Researcher: The target is the cyclic di-GMP phosphodiesterase response regulator RpfG, possibly a single domain of it, from Candidatus Heimdallarchaeota archaeon LC_3. The binder is a 66-residue minibinder.

Target: MHSMETKDLIDTTLKYTKNLDKKKILIVDDNEDQLLALKFLFTTYNKDKEYITFNSPEKAIKYLIRLKDEKYQEIMNEVDDIDIIISDYNMLPKNGLDFFKDLQKIDSSIPFILISSFLSDSIKNAAYELGVLDCIEKQVNIREMLNKIAFYIT

Starting binder: MSKEEYIEEIVAYLQENEDFTFDVLAMGVRFAREKSKEELEEIAGSRSVEEFFDAVIRELEEEERG

Predicted structure:
Amino acid sequence: MHSMETKDLIDTTLKYTKNLDKKKILIVDDNEDQLLALKFLFTTYNKDKEYITFNSPEKAIKYLIRLKDEKYQEIMNEVDDIDIIISDYNMLPKNGLDFFKDLQKIDSSIPFILISSFLSDSIKNAAYELGVLDCIEKQVNIREMLNKIAFYIT
Amino acid sequence: MSKEEYIEEIVAYLQENEDFTFDVLAMGVRFAREKSKEELEEIAGSRSVEEFFDAVIRELEEEERG
Repeated sequence: MHSMETKDLIDTTLKYTKNLDKKKILIVDDNEDQLLALKFLFTTYNKDKEYITFNSPEKAIKYLIRLKDEKYQEIMNEVDDIDIIISDYNMLPKNGLDFFKDLQKIDSSIPFILISSFLSDSIKNAAYELGVLDCIEKQVNIREMLNKIAFYIT
Repeated sequence: MSKEEYIEEIVAYLQENEDFTFDVLAMGVRFAREKSKEELEEIAGSRSVEEFFDAVIRELEEEERG
């Protein structure tokens, strides 16, 4: 057996194993069209991730609290790993920074980025002071947006 | 293939075309979700995706102009 053929078999096996253990990316945006557009765009870029969408911060918080429930973790026999949370800013009644503050009360270790059509310097500065990892504008072309996001969803 | 998988194929076209904005993508996804599975299969399978997004762009431009 050639080492190249053995390497190909190992690579294929690793690919299947990686897909079974893929990490979760949470997307939060109260605009349903934009929420799904982000999901489809990111999915076509990297299919090895599981993209979980929420149309409100409240639903995302409930999901994260459920994941931390000791009884739920025992049933699943694993701890779900959230790779990153990607959230819109302009949401009601709580905006993306209000959501980030609430999230910090539950788990301060999860990377969080804002992605929005309305990012003033004042909003970006406040976000960075609170510990948001990055702020990305939606008002750019698809390639430019993907180039900025790709680092976080690879 | 599911309806969602057809939409994924249509959206994949945009990764090869640098002229489209996120607003075009979002409106395109909205219009695609309004299509039947059969209509989406025709768009994706016949390489009619460019025509689909040309129509989306025209509609978006009309809405912006009022």

Where do they meet?

Modeller: The binder's first two helices and connecting loop cover a helical stretch of the target, Glu32 to Tyr45, and a loop and helix from Lys138 to Leu146. All structures and binding effects here are computed, without experimental testing. Each round alters the reference, the best design so far.

Researcher: Binder Val11 touches target Phe40, Leu41 and Thr44; Ala12 touches Thr44; Leu25 touches Ala37, Leu41 and Ile142. Are V11I, A12E and L25A likely to strengthen binding?

Modeller: Yes, likely, and this becomes the reference. Ile11 keeps Phe40 and Leu41, Glu12 keeps Thr44, and Ala25 only grazes its neighbours. Binder Phe22 gains Leu41, and binder Arg33 forms a salt bridge with target Asp33. Less bulk at 25 may let the helix settle, but no replacement is isolated.

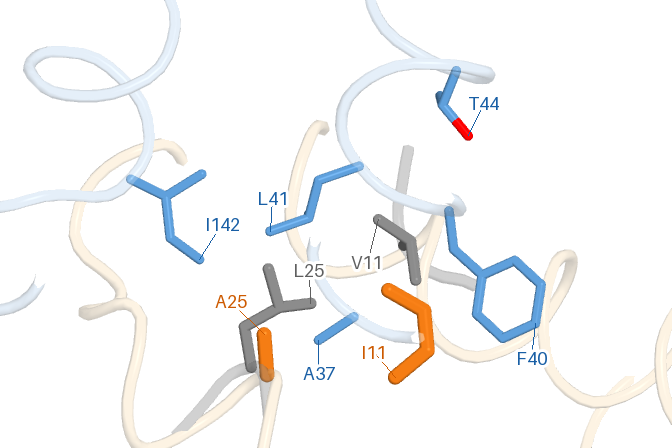
V11I and L25A near target Ala37, Phe40, Leu41 and Ile142, with old side chains gray, new ones orange and target residues blue. In every panel, a dashed line is a polar contact in that particular model; a bond that most other predictions lack is treated as absent in the text.

Researcher: Binder Glu8 rests on target Phe40, Phe22 sits among Gln34, Ala37, Leu38, Leu41, Lys138 and Met145, and Val29 meets Asp33, Leu36, Ala37 and Phe40. Is E8Q with F22W and V29L a downgrade?

Modeller: Yes, a large predicted downgrade. No reliable pose emerges, so crowding by the larger side chains is only a guess.

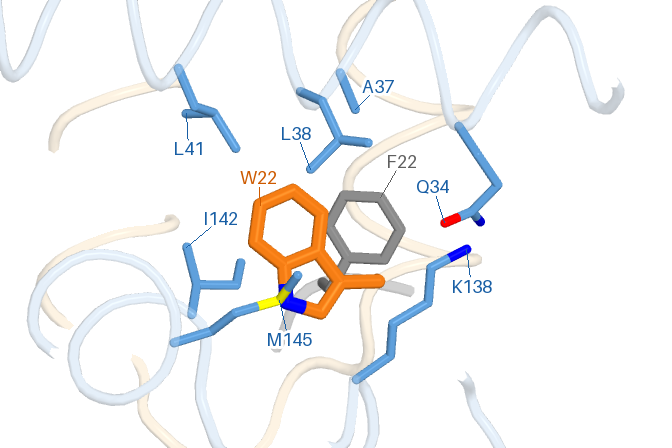
F22W near target Leu38, Leu41 and Met145.

Researcher: Binder Gln15 touches target Leu41, Thr44 and Leu146, hydrogen-bonding to Leu41's backbone. Does Q15L, with E8Q beside Phe40, leave binding better or worse?

Modeller: Neither; predicted binding is about equal, and the reference stays. Gln8 adds a hydrogen bond to Thr44, while Leu15 gives up the bond to Leu41 but reaches Tyr45. Gains and losses may cancel.

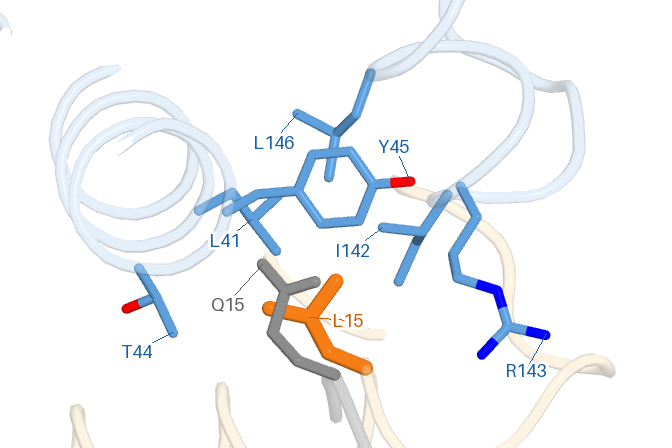
Q15L near target Leu41, Thr44 and Tyr45.

Researcher: Binder Glu12 touches target Thr44, Phe22 occupies its pocket by Leu38, and Arg33 pairs with Asp33. Does E12I with F22W and R33Y outperform the reference?

Modeller: No, it is predicted to underperform. Ile12 loses contact, Trp22 hydrogen-bonds to Gln34, and Tyr33 moves to Phe40 and Thr44. The pose shifts and binder residues 4, 7 and 8 leave Phe40, which may outweigh the new bonds.

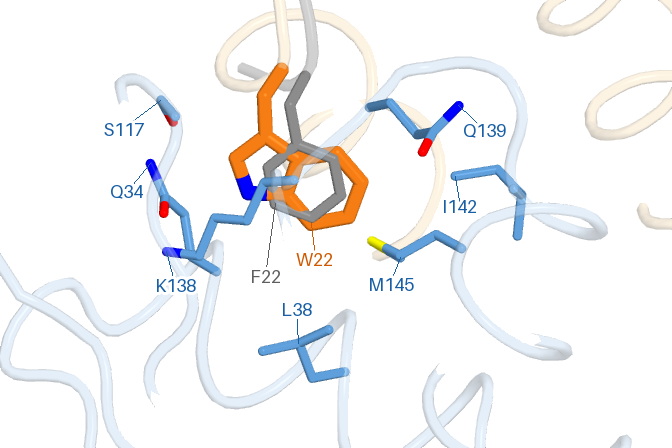
F22W near target Gln34, Leu38 and Met145, with the old binder overlaid on the new pose.

Researcher: Are E8F and F22I, at the binder's contacts with target Phe40 and the Leu38 pocket, likely to strengthen binding?

Modeller: No, they probably weaken it. Phe8 extends to Thr43 and Thr44, but Ile22 retains only Leu38 and Lys138. The shorter, branched side chain seemingly underfills the pocket.

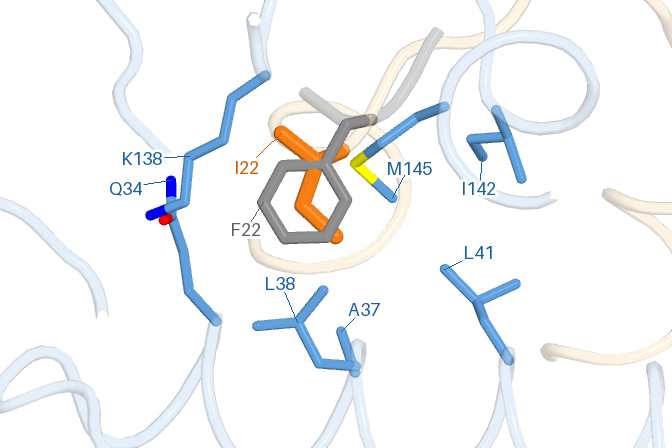
F22I near target Leu38, Lys138 and Met145.

Researcher: Binder Glu18, in the loop, forms a salt bridge with target Arg143. Should E18S, with F22L in the pocket, count as a downgrade?

Modeller: Yes, a predicted downgrade. Ser18 keeps a backbone bond to Asn141 but loses the bridge. Leu22 misses Ala37, Leu41 and Met145. Either loss could be responsible.

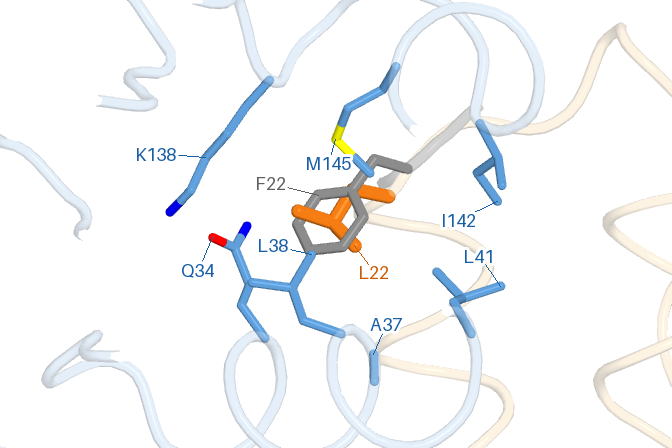
F22L near target Gln34, Leu38 and Lys138.

Researcher: Binder Glu12 touches target Thr44, Asp23 grazes Gln139, and Arg30 lies against Asp33. Do E12S, D23L and R30I leave binding better or worse?

Modeller: Far worse in the prediction, with no dependable pose. Hydrophobic side chains may suit those polar neighbours poorly.

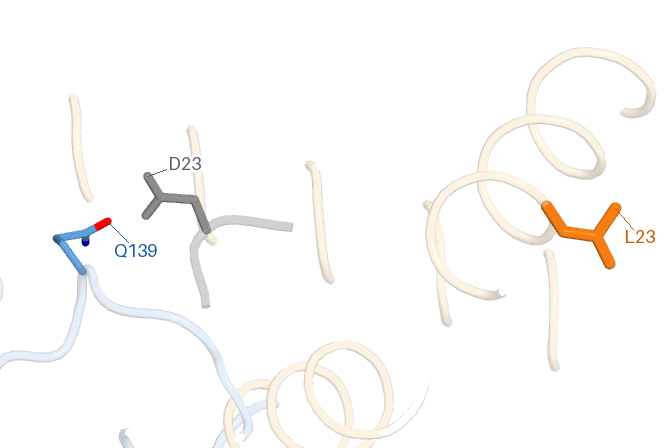
D23L near target Gln139, with the variant overlaid on the earlier design's pose.

Researcher: Binder Glu8 and Val29 both contact target Phe40, and Phe22 holds the pocket. Is it correct that E8Y with F22A and V29F outperforms the reference?

Modeller: Incorrect; it is expected to underperform badly, and its placement is uncertain. Alanine would leave the pocket largely empty, though the added rings could also interfere.

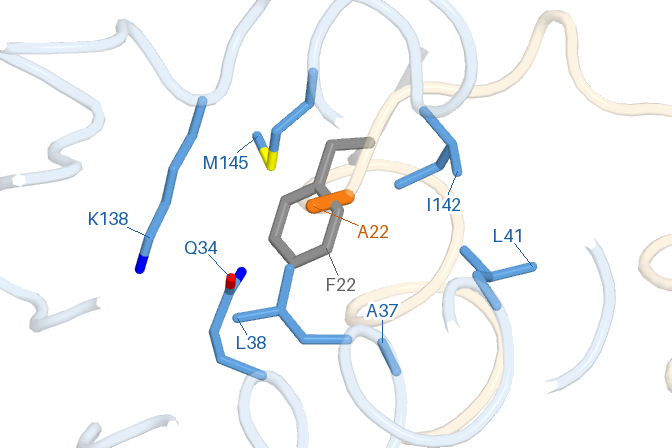
F22A near target Leu38, Leu41 and Met145.

Researcher: Binder Glu8 meets target Phe40, and Glu18 pairs with Arg143. Are E8D and E18Q likely to strengthen binding?

Modeller: No, they probably weaken it greatly. No trustworthy pose appears. Aspartate has less reach and glutamine lacks the charge for a salt bridge; either might matter.

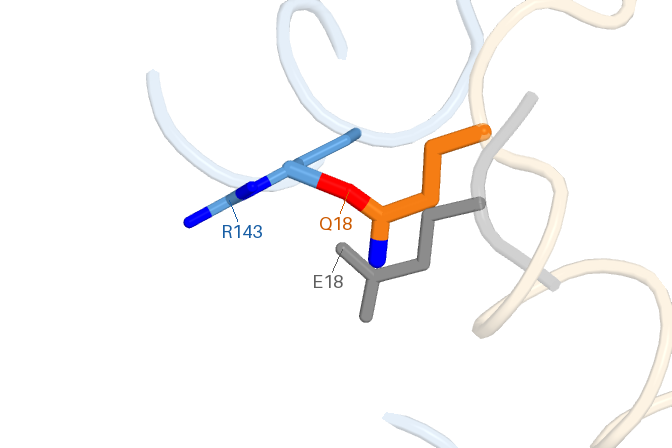
E18Q near target Arg143.

Researcher: Binder Ile7 and Val29 touch target Phe40, and Arg33 pairs with Asp33. Is I7E with V29I and R33Y a downgrade?

Modeller: Yes, a steep predicted one. Glu7 and Ile29 still touch Phe40, but binder Glu4 and Glu8 leave it, and Tyr33 keeps only Leu36. Charge against the hydrophobic ring and the lost salt bridge are plausible costs.

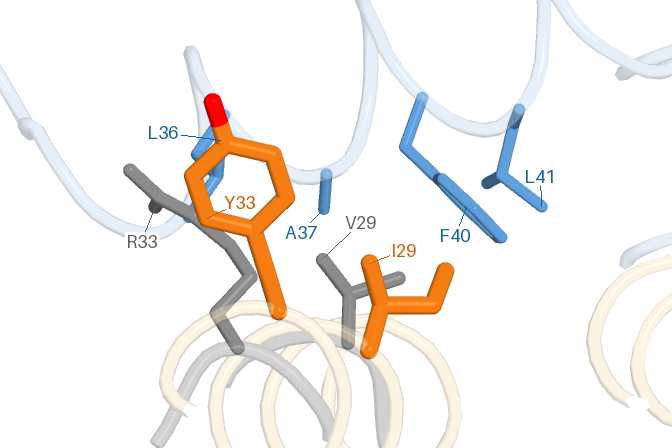
V29I and R33Y near target Leu36, Ala37 and Phe40, with the old binder overlaid on the new pose.

Researcher: Binder Glu12 meets target Thr44, Phe22 the pocket, and Arg33 Asp33. Do E12R, F22E and R33K leave binding better or worse?

Modeller: Much worse, as modelled, without a credible pose. Burying a carboxylate in a mostly hydrophobic pocket is a likely contributor.

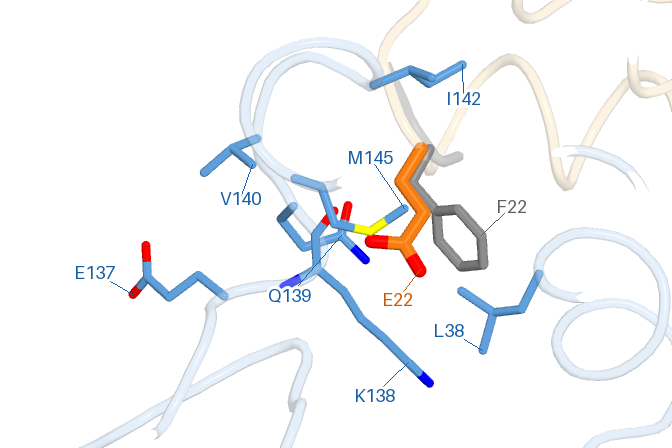
F22E near target Leu38, Lys138 and Met145, with the variant overlaid on the earlier design's pose.

Researcher: Binder Phe20 makes a backbone-to-backbone hydrogen bond with target Ile142, and Arg30 touches Asp33. Does F20T with R30N outperform the reference?

Modeller: No, it is predicted to fall far short. Both contacts survive, although binder Glu8, Leu14 and Gln15 lose packing. The contacts hardly explain so large a drop; Phe20 may support the binder's own fold.

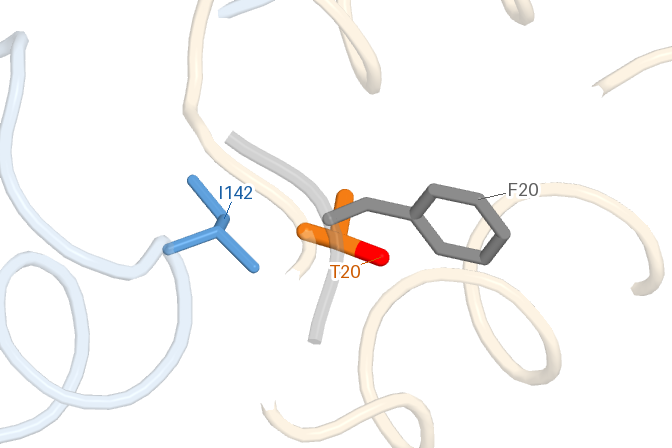
F20T near target Ile142.

Researcher: Binder Glu4 touches target Phe40, and Thr21 brushes Val140, Asn141 and Ile142. Are E4V and T21Y likely to strengthen binding?

Modeller: No, they probably weaken it sharply. The pose is too uncertain to show why, though tyrosine may crowd the meeting loops.

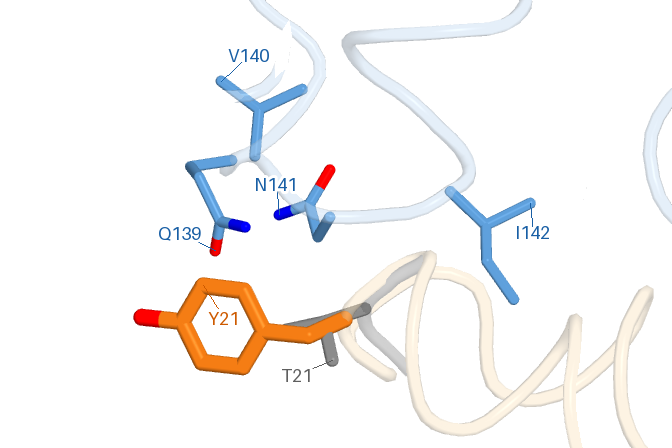
T21Y near target Val140, Asn141 and Ile142.

Researcher: Binder Gln15 bonds to target Leu41's backbone, and Ala25 grazes Ala37, Leu41 and Ile142. Is Q15F with A25M a downgrade?

Modeller: Yes, a large one in the prediction. Phe15 leaves Leu41 and Thr44 while picking up Tyr45, Ile142 and Arg143, and Met25 only skims Ile142. Since leucine at 15 seemed tolerated, bulk is a likelier cause than the lost bond alone.

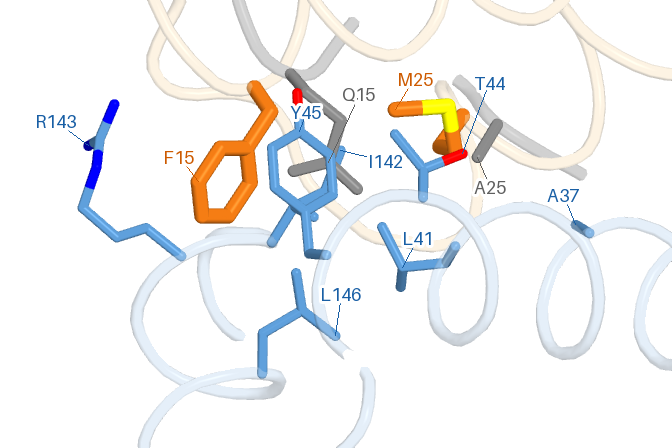
Q15F and A25M near target Leu41, Tyr45 and Ile142.

Researcher: Binder Ile11 touches target Phe40 and Leu41, Glu18 pairs with Arg143, and Phe20 bonds to Ile142. Do I11W, E18Q and F20I leave binding better or worse?

Modeller: Far worse, by prediction. Gln18 hydrogen-bonds to Tyr45 and Arg143, and Ile20 keeps the backbone bond. But Trp11 loses Leu41, binder residues 4, 7 and 8 leave Phe40, and binder Glu34 approaches the like-charged target Asp33. Tryptophan may pry the first helix away.

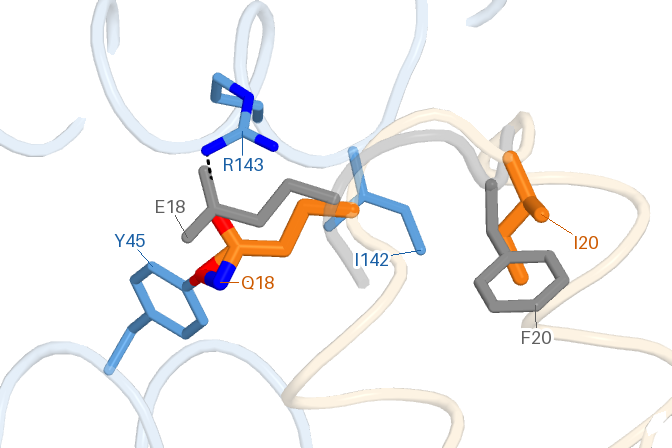
E18Q and F20I near target Tyr45, Ile142 and Arg143.

Researcher: Binder Glu4 touches target Phe40, and Glu12 touches Thr44. Does E4Q with E12H outperform the reference?

Modeller: No, it is expected to underperform greatly. Neither new residue holds a steady contact. Those modest losses don't fully explain the drop; removing negative charge may contribute.

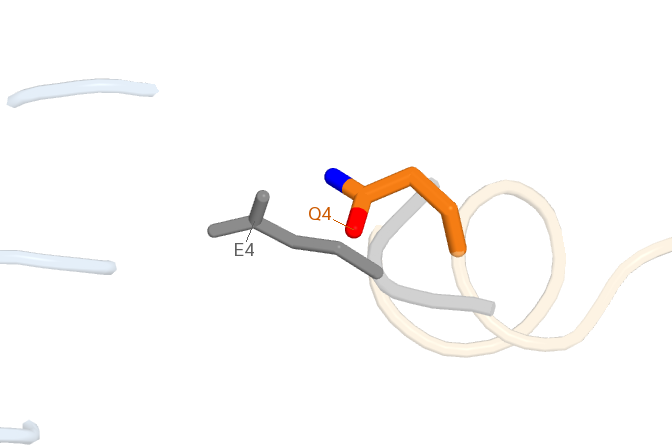
E4Q, with the old binder overlaid on the new pose and no target residue close enough to draw.

Researcher: Binder Glu8 rests on target Phe40, while Glu42, in the third helix, has no steady contact. Are E8Q and E42A likely to strengthen binding?

Modeller: Yes, likely, and this becomes the reference. Gln8 touches Phe40 and Thr43 and hydrogen-bonds to Thr44 and Phe40's backbone. An amide can donate bonds that a carboxylate cannot, which may explain the gain. Ala42 makes no steady contact, but could help indirectly.

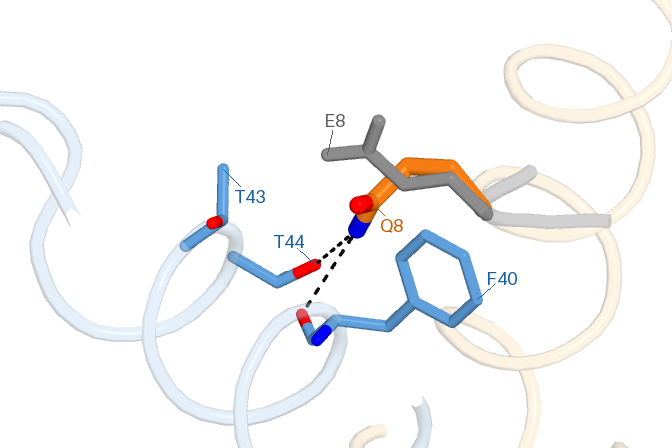
E8Q near target Phe40, Thr43 and Thr44.

Researcher: Binder Gln15 bonds to target Leu41, Asp23 now bonds to Gln139, and Val29 lies against Ala37 and Phe40. Is Q15E with D23E and V29R a downgrade?

Modeller: Yes, a severe predicted downgrade, with no convincing pose. Placing charges against hydrophobic surface at 15 and 29 may be the cause.

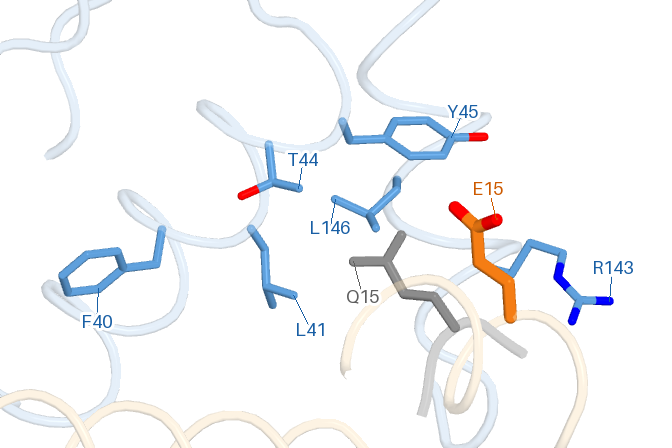
Q15E near target Leu41, Thr44 and Leu146.

Researcher: Which design comes out best?

Modeller: The one carrying E8Q, V11I, A12E, L25A and E42A, predicted to bind far better than the start, with a confidently modelled interface.

Final binder: MSKEEYIQEIIEYLQENEDFTFDVAAMGVRFAREKSKEELEAIAGSRSVEEFFDAVIRELEEEERG

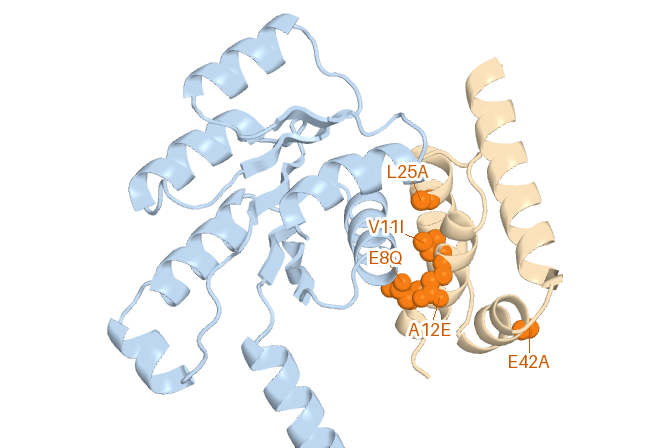
The final complex, target pale blue and binder pale orange, with side chains that differ from the start as orange spheres.

Researcher: What does this target want from a binder?

Modeller: The predictions favor a hydrophobic centre: binder Phe22 in the pocket by target Leu38, Leu41 and Met145, moderately sized Ile7, Ile11 and Val29 around Phe40, and a small residue at 25. Nearby, they favor amides at 8 and 15 that bond to the target's backbone, and Phe20 in the loop against Ile142. At the rim, they favor binder Glu4, Glu18 and Arg33 opposite target Lys39, Arg143 and Asp33, with Glu12 by Thr44.

Replacements always came in groups, so individual roles remain inferences. Still, the predictions argue against replacing Phe22, adding large rings at 11, 15 or 21, putting charge on the hydrophobic centre, or giving up the rim's salt bridges.